Q: What is the target, and where does the binder sit?

A: It is an ABM domain-containing protein from the fungal group leotiomyceta. A 75-residue helical minibinder lies against a helical stretch and the neighbouring loops and strand. Every structure and outcome here is computed, with nothing measured.

Q: The target sequence is: MKMMLPFPKIPTFVHYELVPSGSGVAQKMSEEVAIVAIIQPAPGKLDRVRELFKAGLEYMQANEPETLEFSIYEEHGEAGVKLFMVERYASQAAMHKHESSDNYKAFFKTMMDEEILAGPPTISKGKYWLALRR

The starting binder is: DKEELEKKARRLYYAVEFVVDIYAENGDPDWIELLREALEKAEDMLRRLKEEGASEKIIKMFEDLVSYLRRLLSQ

The two are predicted to dock like this:
């Protein structure tokens, strides 16, 4: 089994300057940044992970007005449960503030300490190109 | 026992991989202390895996992980 980590790719947010087109579609490129993250709780850890995210949302509600969305949904499949974090931040600075918080770092320490993950995580970061929001 | 230790090791490996993935995306120096903790935990696990006679595969995985983290933190 190959278990070597790949060389880190230099992360690139795809930054578009959205300008009105001749088709009439206009979408101002927001400074907002998006993250989708996927984790797989280890057997027996789902409720613990739910606890951690619930506490994290309370922290964000109280302390991070620029964290605009932090939605978590669960996909239940034959191989187990995946949690998808759908995150939206007002700016790259807001995202960095979230990632620099003691709350965020403590979450990762807990993942290392309590054997939370059953499989490799995924993180995808970017800027919105187009959105329909109500 | 050895099988339980290897299970714990795989779960730690995934957690450290997650920390690494976040840092690779953000390059945020505030993450350096967390990466140092990840390295310490990986080094401790590697030592325990060797002491318990774990499989060559998982020992190699942790050797590569420790080497990668050391290189990353030396920048």
């Amino acid at each position: 089994m190959k278990m070597m980590l790949p060389f880190p790719k230099i992360p690139t947010f795809v930054h578009y300057e959205l300008v009105p087109s001749g088709s009439g579609v206009a979408q101002k490129m927001s400074e907002e940044v998006a993250i989708v993250a996927i984790i797989q709780p280890a057997p027996g850890k789902l409720d613990r992970v739910r606890e951690l995210f619930k506490a994290g949302l309370e922290y964000m509600q109280a302390n991070e007005p620029e964290t605009l969305e932090f939605s978590i949904y669960e996909e239940h499949g034959e191989a187990g449960v995946k949690l998808f974090m759908v995150e939206r931040y007002a700016s790259q600075a807001a995202m960095h503030k979230h990632e620099s918080s003691d709350n965020y770092k403590a979450f990762f320490k807990t993942m290392m300490d309590e054997e939370i993950l059953a499989g490799p995580p995924t993180i995808s970061k970017g800027k919105y190109w187009l959105a329909l929001r109500r | 026992d050895k099988e339980e230790l290897e299970k714990k090791a795989r779960r730690l490996y995934y957690a450290v991989e997650f920390v690494v993935d976040i840092y690779a995306e953000n390059g945020d120096p505030d993450w350096i202390e967390l990466l140092r903790e990840a390295l310490e935990k990986a080094e401790d696990m590697l030592r325990r895996l060797k002491e318990e006679g774990a499989s060559e595969k998982i020992i190699k995985m942790f050797e590569d992980l420790v080497s990668y983290l050391r290189r990353l933190l030396s920048q």

The first step is K8S. What happens?

A: Binder K8, in helix 1, lies against target E115 and forms a salt bridge with it. Predicted affinity rises sharply with the edit, which is kept. S8 hydrogen-bonds to E115 and the pose shifts, so the shorter side chain may let the binder settle more favorably.

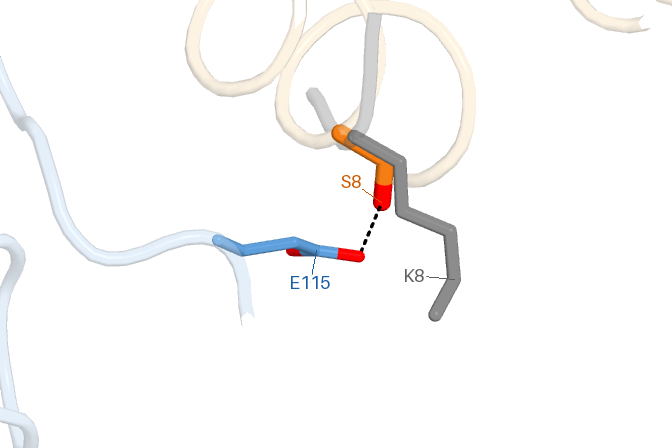
K8S beside target E115, with the old side chain gray, the new one orange and the target blue. In every panel, a dashed line is a polar contact in that particular model; the discussion ignores those that don't recur across predictions.

Q: What about F18M/Y68E?

A: Binder F18, in helix 1, contacts target F108, M111 and P121, while Y68 in helix 3 grazes target M1. The pair is predicted to be beneficial and joins the running best. M18 meets F108, P121 and I123, and E68 has no lasting contact. Flexible methionine may suit this hydrophobic patch, though either edit could be responsible.

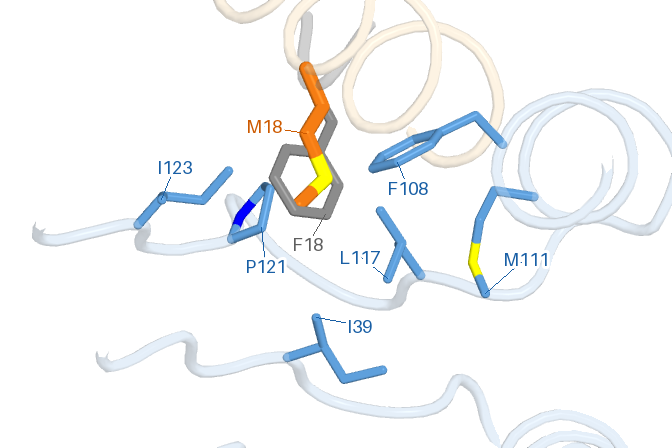
F18M among target F108, M111, P121 and I123.

Q: And E37Y/A38I, in helix 2?

A: Binder E37 forms a salt bridge with target K109, and A38 rests on target M112. This variant is predicted to bind far worse and is dropped. Y37 reaches K109, M112 and D113, and I38 stays on M112, but binder A15, W31 and L34 lose hydrophobic contacts. The added bulk may prop the interface open.

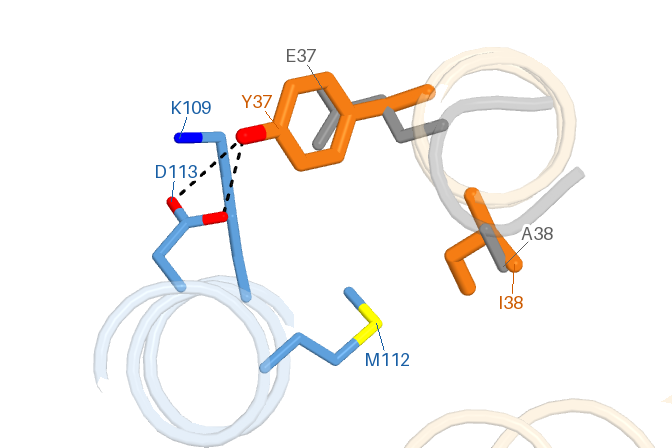
E37Y/A38I near target K109, M112 and D113.

Q: How does V19A/D30E/E37H fare?

A: Binder V19, in helix 1, touches target F108. In helix 2, D30 skims target K105 and E37 pairs with K109. The edits are expected to help, and all carry forward. A19 keeps F108, E30 forms a salt bridge with K105, and H37 lies against K109 while hydrogen-bonding to target D113. Binder L34 gains F108, though K41 leaves M112. Longer reach at 30 and less bulk at 19 may both contribute.

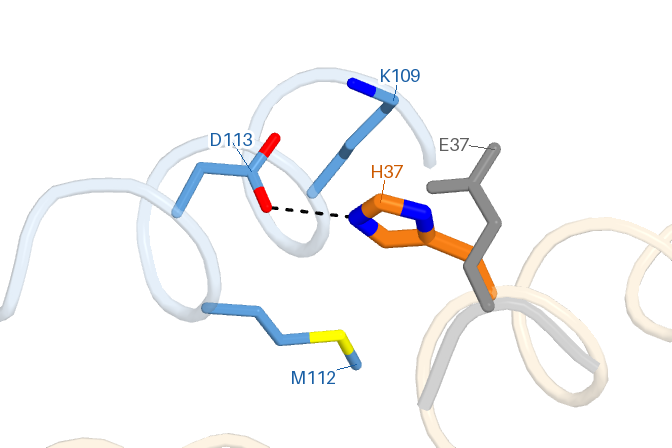
E37H beside target K109, M112 and D113.

Q: What does A19V/A38Q do?

A: These binder alanines sit on target F108 and M112, respectively. Predicted affinity falls steeply, so both alanines stay. V19 touches F108 and M112, and Q38 touches M112, but binder L12, W31 and L34 lose contacts. Larger side chains here may displace their neighbours.

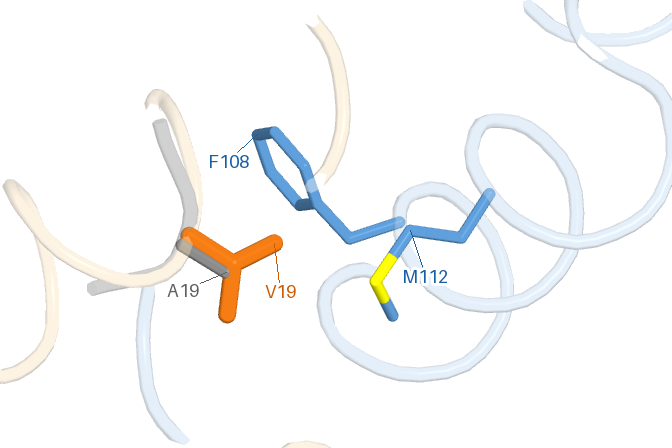
A19V with target F108 and M112.

Q: What comes of R11K/Y14Q/D28S?

A: In binder helix 1, R11 contacts target A42 and forms a salt bridge with E115, while Y14 covers the target loop from L117 to P120. Binder loop residue D28 touches target H96 and hydrogen-bonds to S100. The set is predicted to be strongly deleterious and is discarded. K11 and S28 make only glancing contacts, and Q14 retains just P120. Each replacement probably reaches too little of the target, but their shares are unclear.

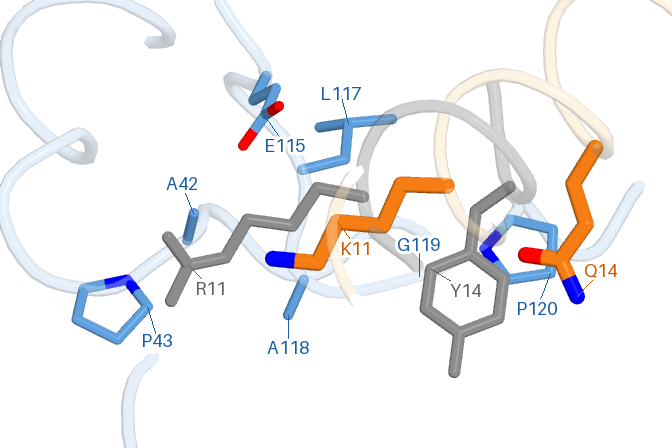
R11K/Y14Q near target A42, E115 and L117 to P120.

Q: And Y14L/I22V/E30M?

A: Binder Y14 spans that target loop, I22 in helix 1 meets target Y104, F108 and I123, and E30 pairs with K105. This step is expected to hurt greatly, and the running best stands. L14 keeps only G119 and P120, V22 loses I123, and uncharged M30 cannot form the salt bridge. Thinner packing and the lost charge pair are both plausible causes.

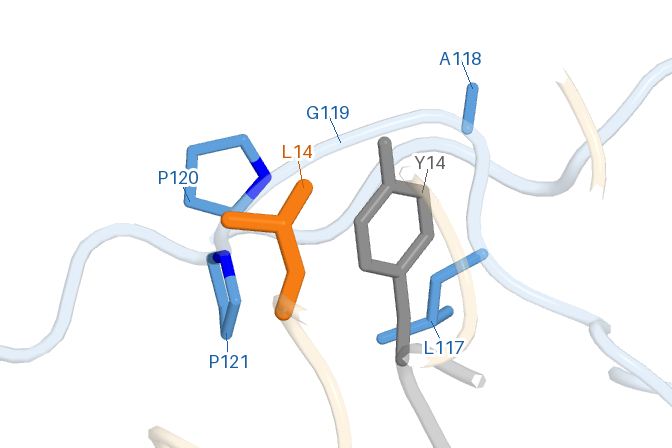
Y14L against target L117 to P121.

Q: What happens with M18Q/I22F/L34N?

A: Binder M18, I22 and L34 surround target F108, with M18 also on P121 and I123, I22 on Y104 and I123, and L34 on K109 and M112. Predicted affinity falls a long way, and none is kept. Q18 loses I123, F22 touches target E99 instead, and N34 hydrogen-bonds to the backbone of K105. Polar amides and an oversized ring probably suit this hydrophobic surface poorly.

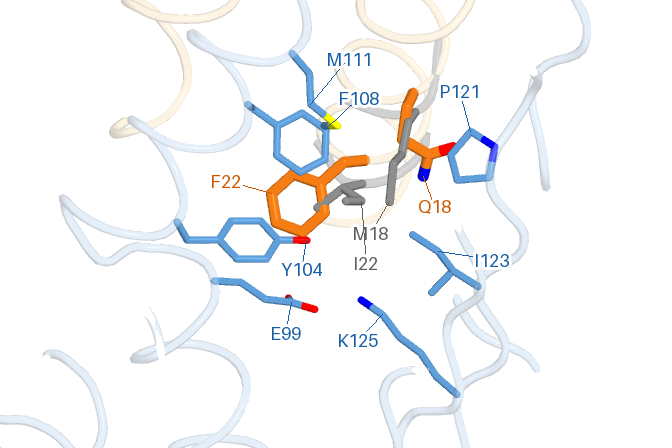
M18Q/I22F with target E99, Y104, F108, P121 and I123.

Q: What about L34A alone?

A: From helix 2, binder L34 reaches target F108, K109 and M112. The alanine variant is predicted to bind much worse, so leucine stays. A34 only brushes M112, and binder I22 loses I123. This single edit shows the position matters, probably because leucine fills space that a methyl group leaves empty.

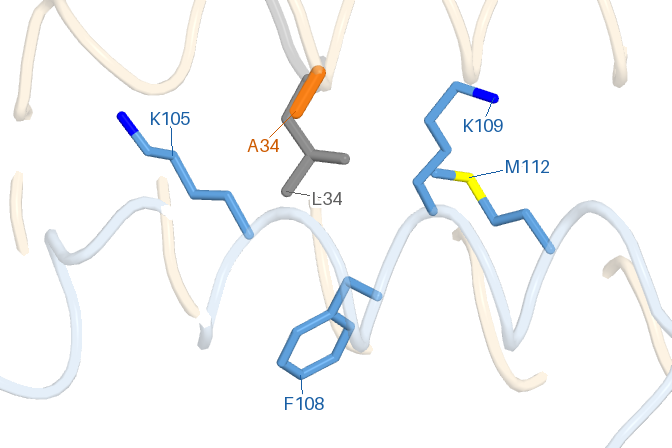
L34A near target K105, F108, K109 and M112.

Q: How does R11K/Y14R/K41Q turn out?

A: Binder R11 holds target A42 and E115, Y14 covers L117 to P120, and K41 in helix 2 forms a salt bridge with target D113. The combination is predicted to be highly deleterious and is set aside. K11 loses its salt bridge, R14 touches only P120, and Q41 hydrogen-bonds to D113. Positive charge alone seems not to replace arginine at 11, although both steps with R11K also replace Y14.

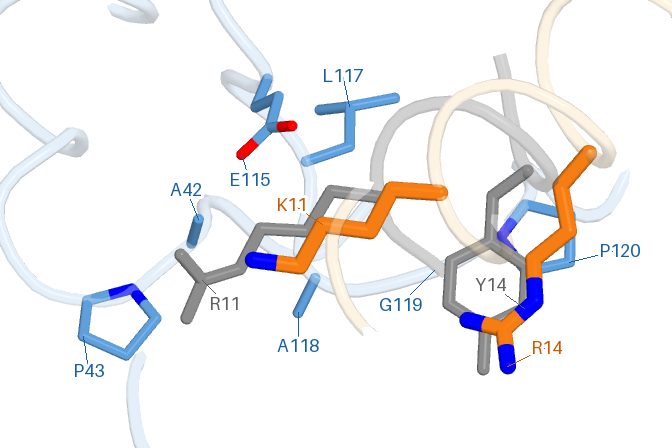
R11K/Y14R beside target A42, E115 and L117 to P120.

Q: And A19F?

A: Binder A19 rests against target F108. The edit is expected to hurt and is not adopted. F19 adds target M112, but binder I22, W31 and L34 lose contacts, and E25 approaches the like-charged target E99. The ring probably crowds a snug spot.

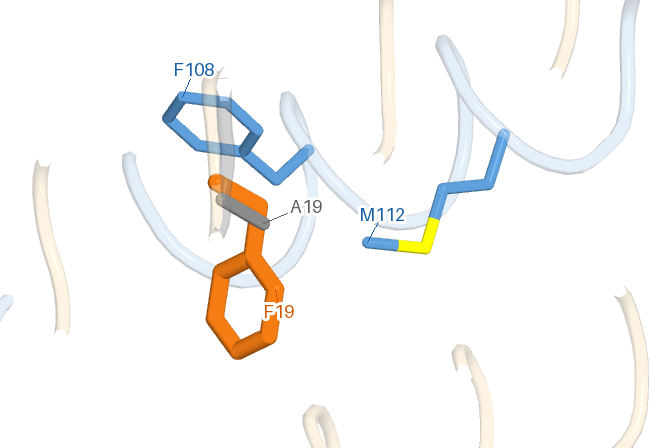
A19F near target F108 and M112, with the old binder laid onto the new pose.

Q: What does I22H do?

A: Binder I22 nestles among target Y104, F108 and I123. Predicted affinity falls, so isoleucine remains. H22 keeps only Y104, suggesting that a flat, more polar ring fits this hydrophobic cluster less well.

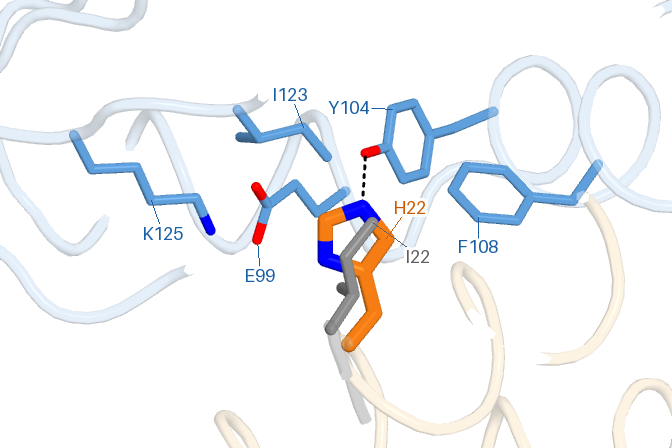
I22H among target Y104, F108 and I123.

Q: What about L12F/Y14F/D28G?

A: Binder L12, in helix 1, touches target M112, Y14 lies along L117 to P120, and D28 engages H96 and S100. The variant is predicted to bind worse and is dropped. Both phenylalanines preserve the old contacts, but G28 has no stable partner. Binder E30 trades its salt bridge for hydrogen bonds, and L34 leaves F108. A looser binder loop may contribute, though the aromatic edits cannot be cleared.

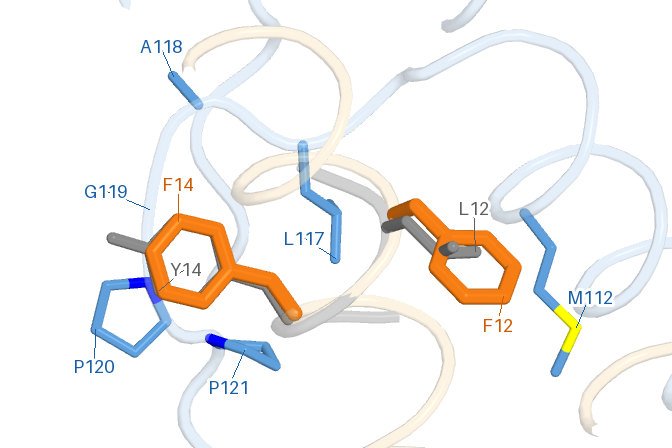
L12F/Y14F with target M112 and L117 to P121.

Q: How does A19V/D28H/A38M fare?

A: Binder A19 and A38 touch target F108 and M112, respectively, and D28 meets H96 and S100. A large fall in affinity is predicted, leaving the running best unchanged. V19 and M38 keep their partners, while H28 touches S100 without the hydrogen bond. Binder A15, V16 and L34 lose packing, which again suggests crowding at 19 or 38.

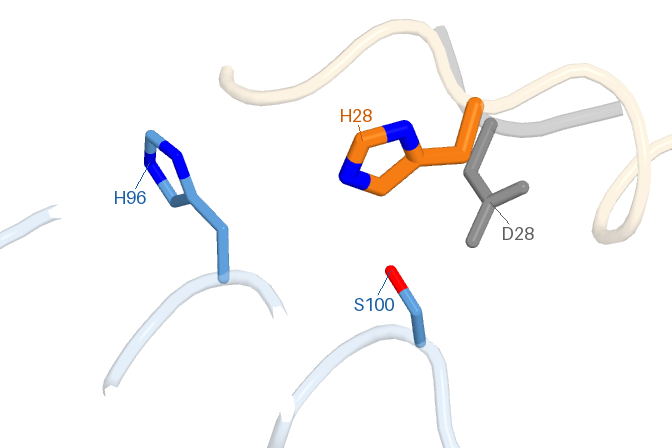
D28H beside target H96 and S100.

Q: And V16A?

A: Binder V16, in helix 1, contacts target M112. The edit is predicted to be neutral and is not carried forward. A16 scarcely reaches M112, but other binder residues around that methionine may make this contact dispensable.

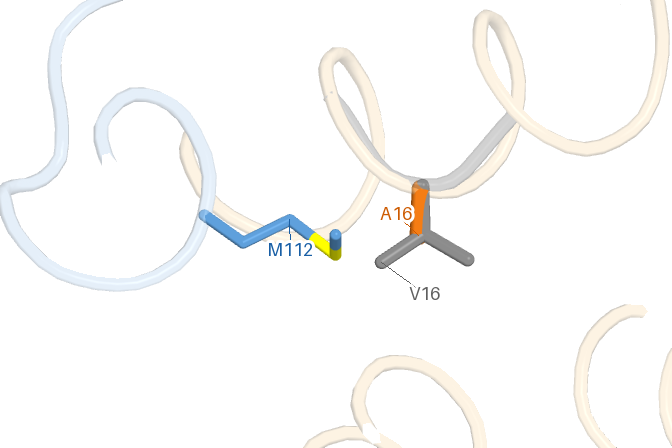
V16A next to target M112.

Q: What happens with E25D/S74A?

A: Binder E25, in helix 1, forms a salt bridge with target K125, while S74 in helix 3 has no regular target partner. Predicted affinity is about level, and the running best stays. D25 preserves the bridge and A74 remains off the interface, which likely explains the tolerance.

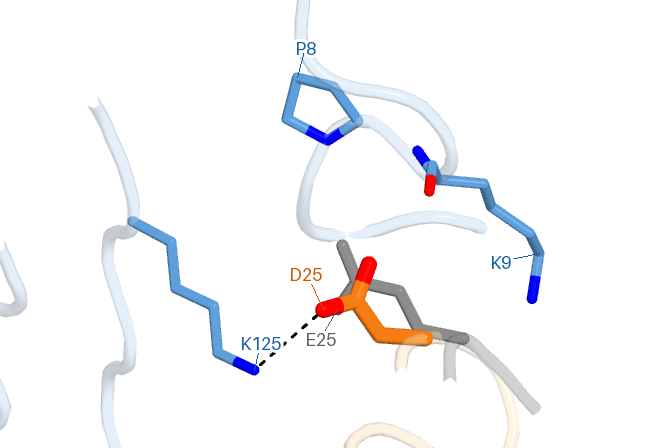
E25D near target P8, K9 and K125, with the old binder laid onto the new pose.

Q: What does W31I/L34M do?

A: Binder W31, in helix 2, lies against target Y104, K105 and F108 and hydrogen-bonds to the backbone of E99. L34 touches F108, K109 and M112. The pair is expected to hurt badly and is rejected. I31 merely grazes E99, and M34 keeps only F108. Losing tryptophan's broad ring and hydrogen-bond donor is probably costly, but L34M may share the blame.

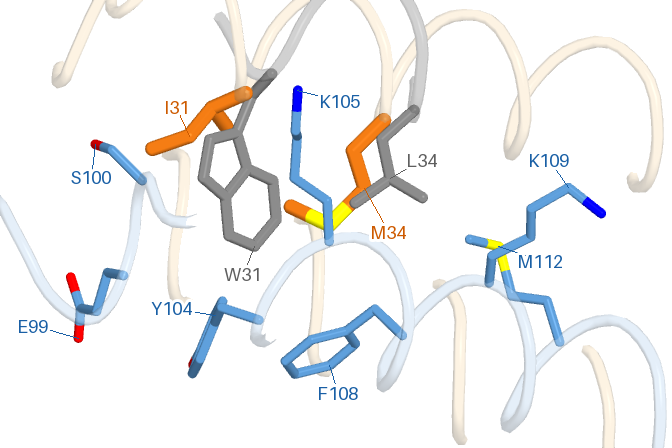
W31I/L34M with target E99, Y104, K105, F108, K109 and M112.

Q: Which design is best overall?

A: The one carrying K8S/F18M/V19A/D30E/E37H/Y68E. It is predicted to bind far better than the start, with a confidently modelled interface.

Its sequence is: DKEELEKSARRLYYAVEMAVDIYAENGDPEWIELLRHALEKAEDMLRRLKEEGASEKIIKMFEDLVSELRRLLSQ

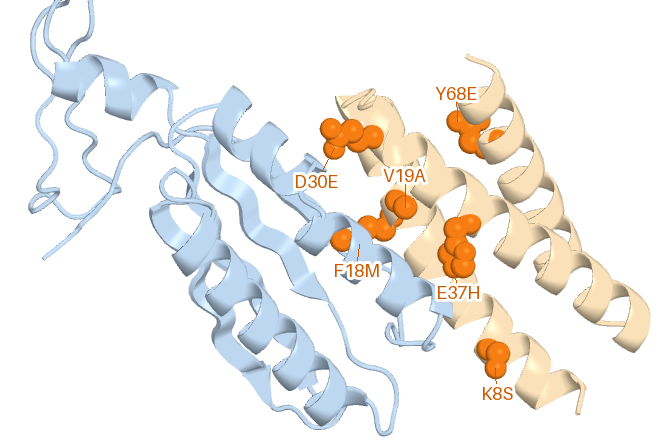
The final complex, with the target pale blue, the binder pale orange and side chains that differ from the start as orange spheres.

Q: What does this target want from a binder?

A: The predictions favor a close hydrophobic fit around target Y104, F108, M112 and I123. Single edits support leucine at binder position 34, isoleucine at 22 and a small residue at 19. Combined edits point, less directly, to methionine at 18, tryptophan at 31, alanine at 38 and an aromatic ring at 14 along the target loop.

Around that core, they favor polar partners: binder S8 and R11 for target E115, D28 for S100, E30 for K105, H37 and K41 for D113, and either acid at 25 for K125. Of these, only S8 has a predicted gain isolated to it. They disfavor adding bulk at 19 or 38, shrinking the large anchors and making the core polar, since a new contact can cost several nearby.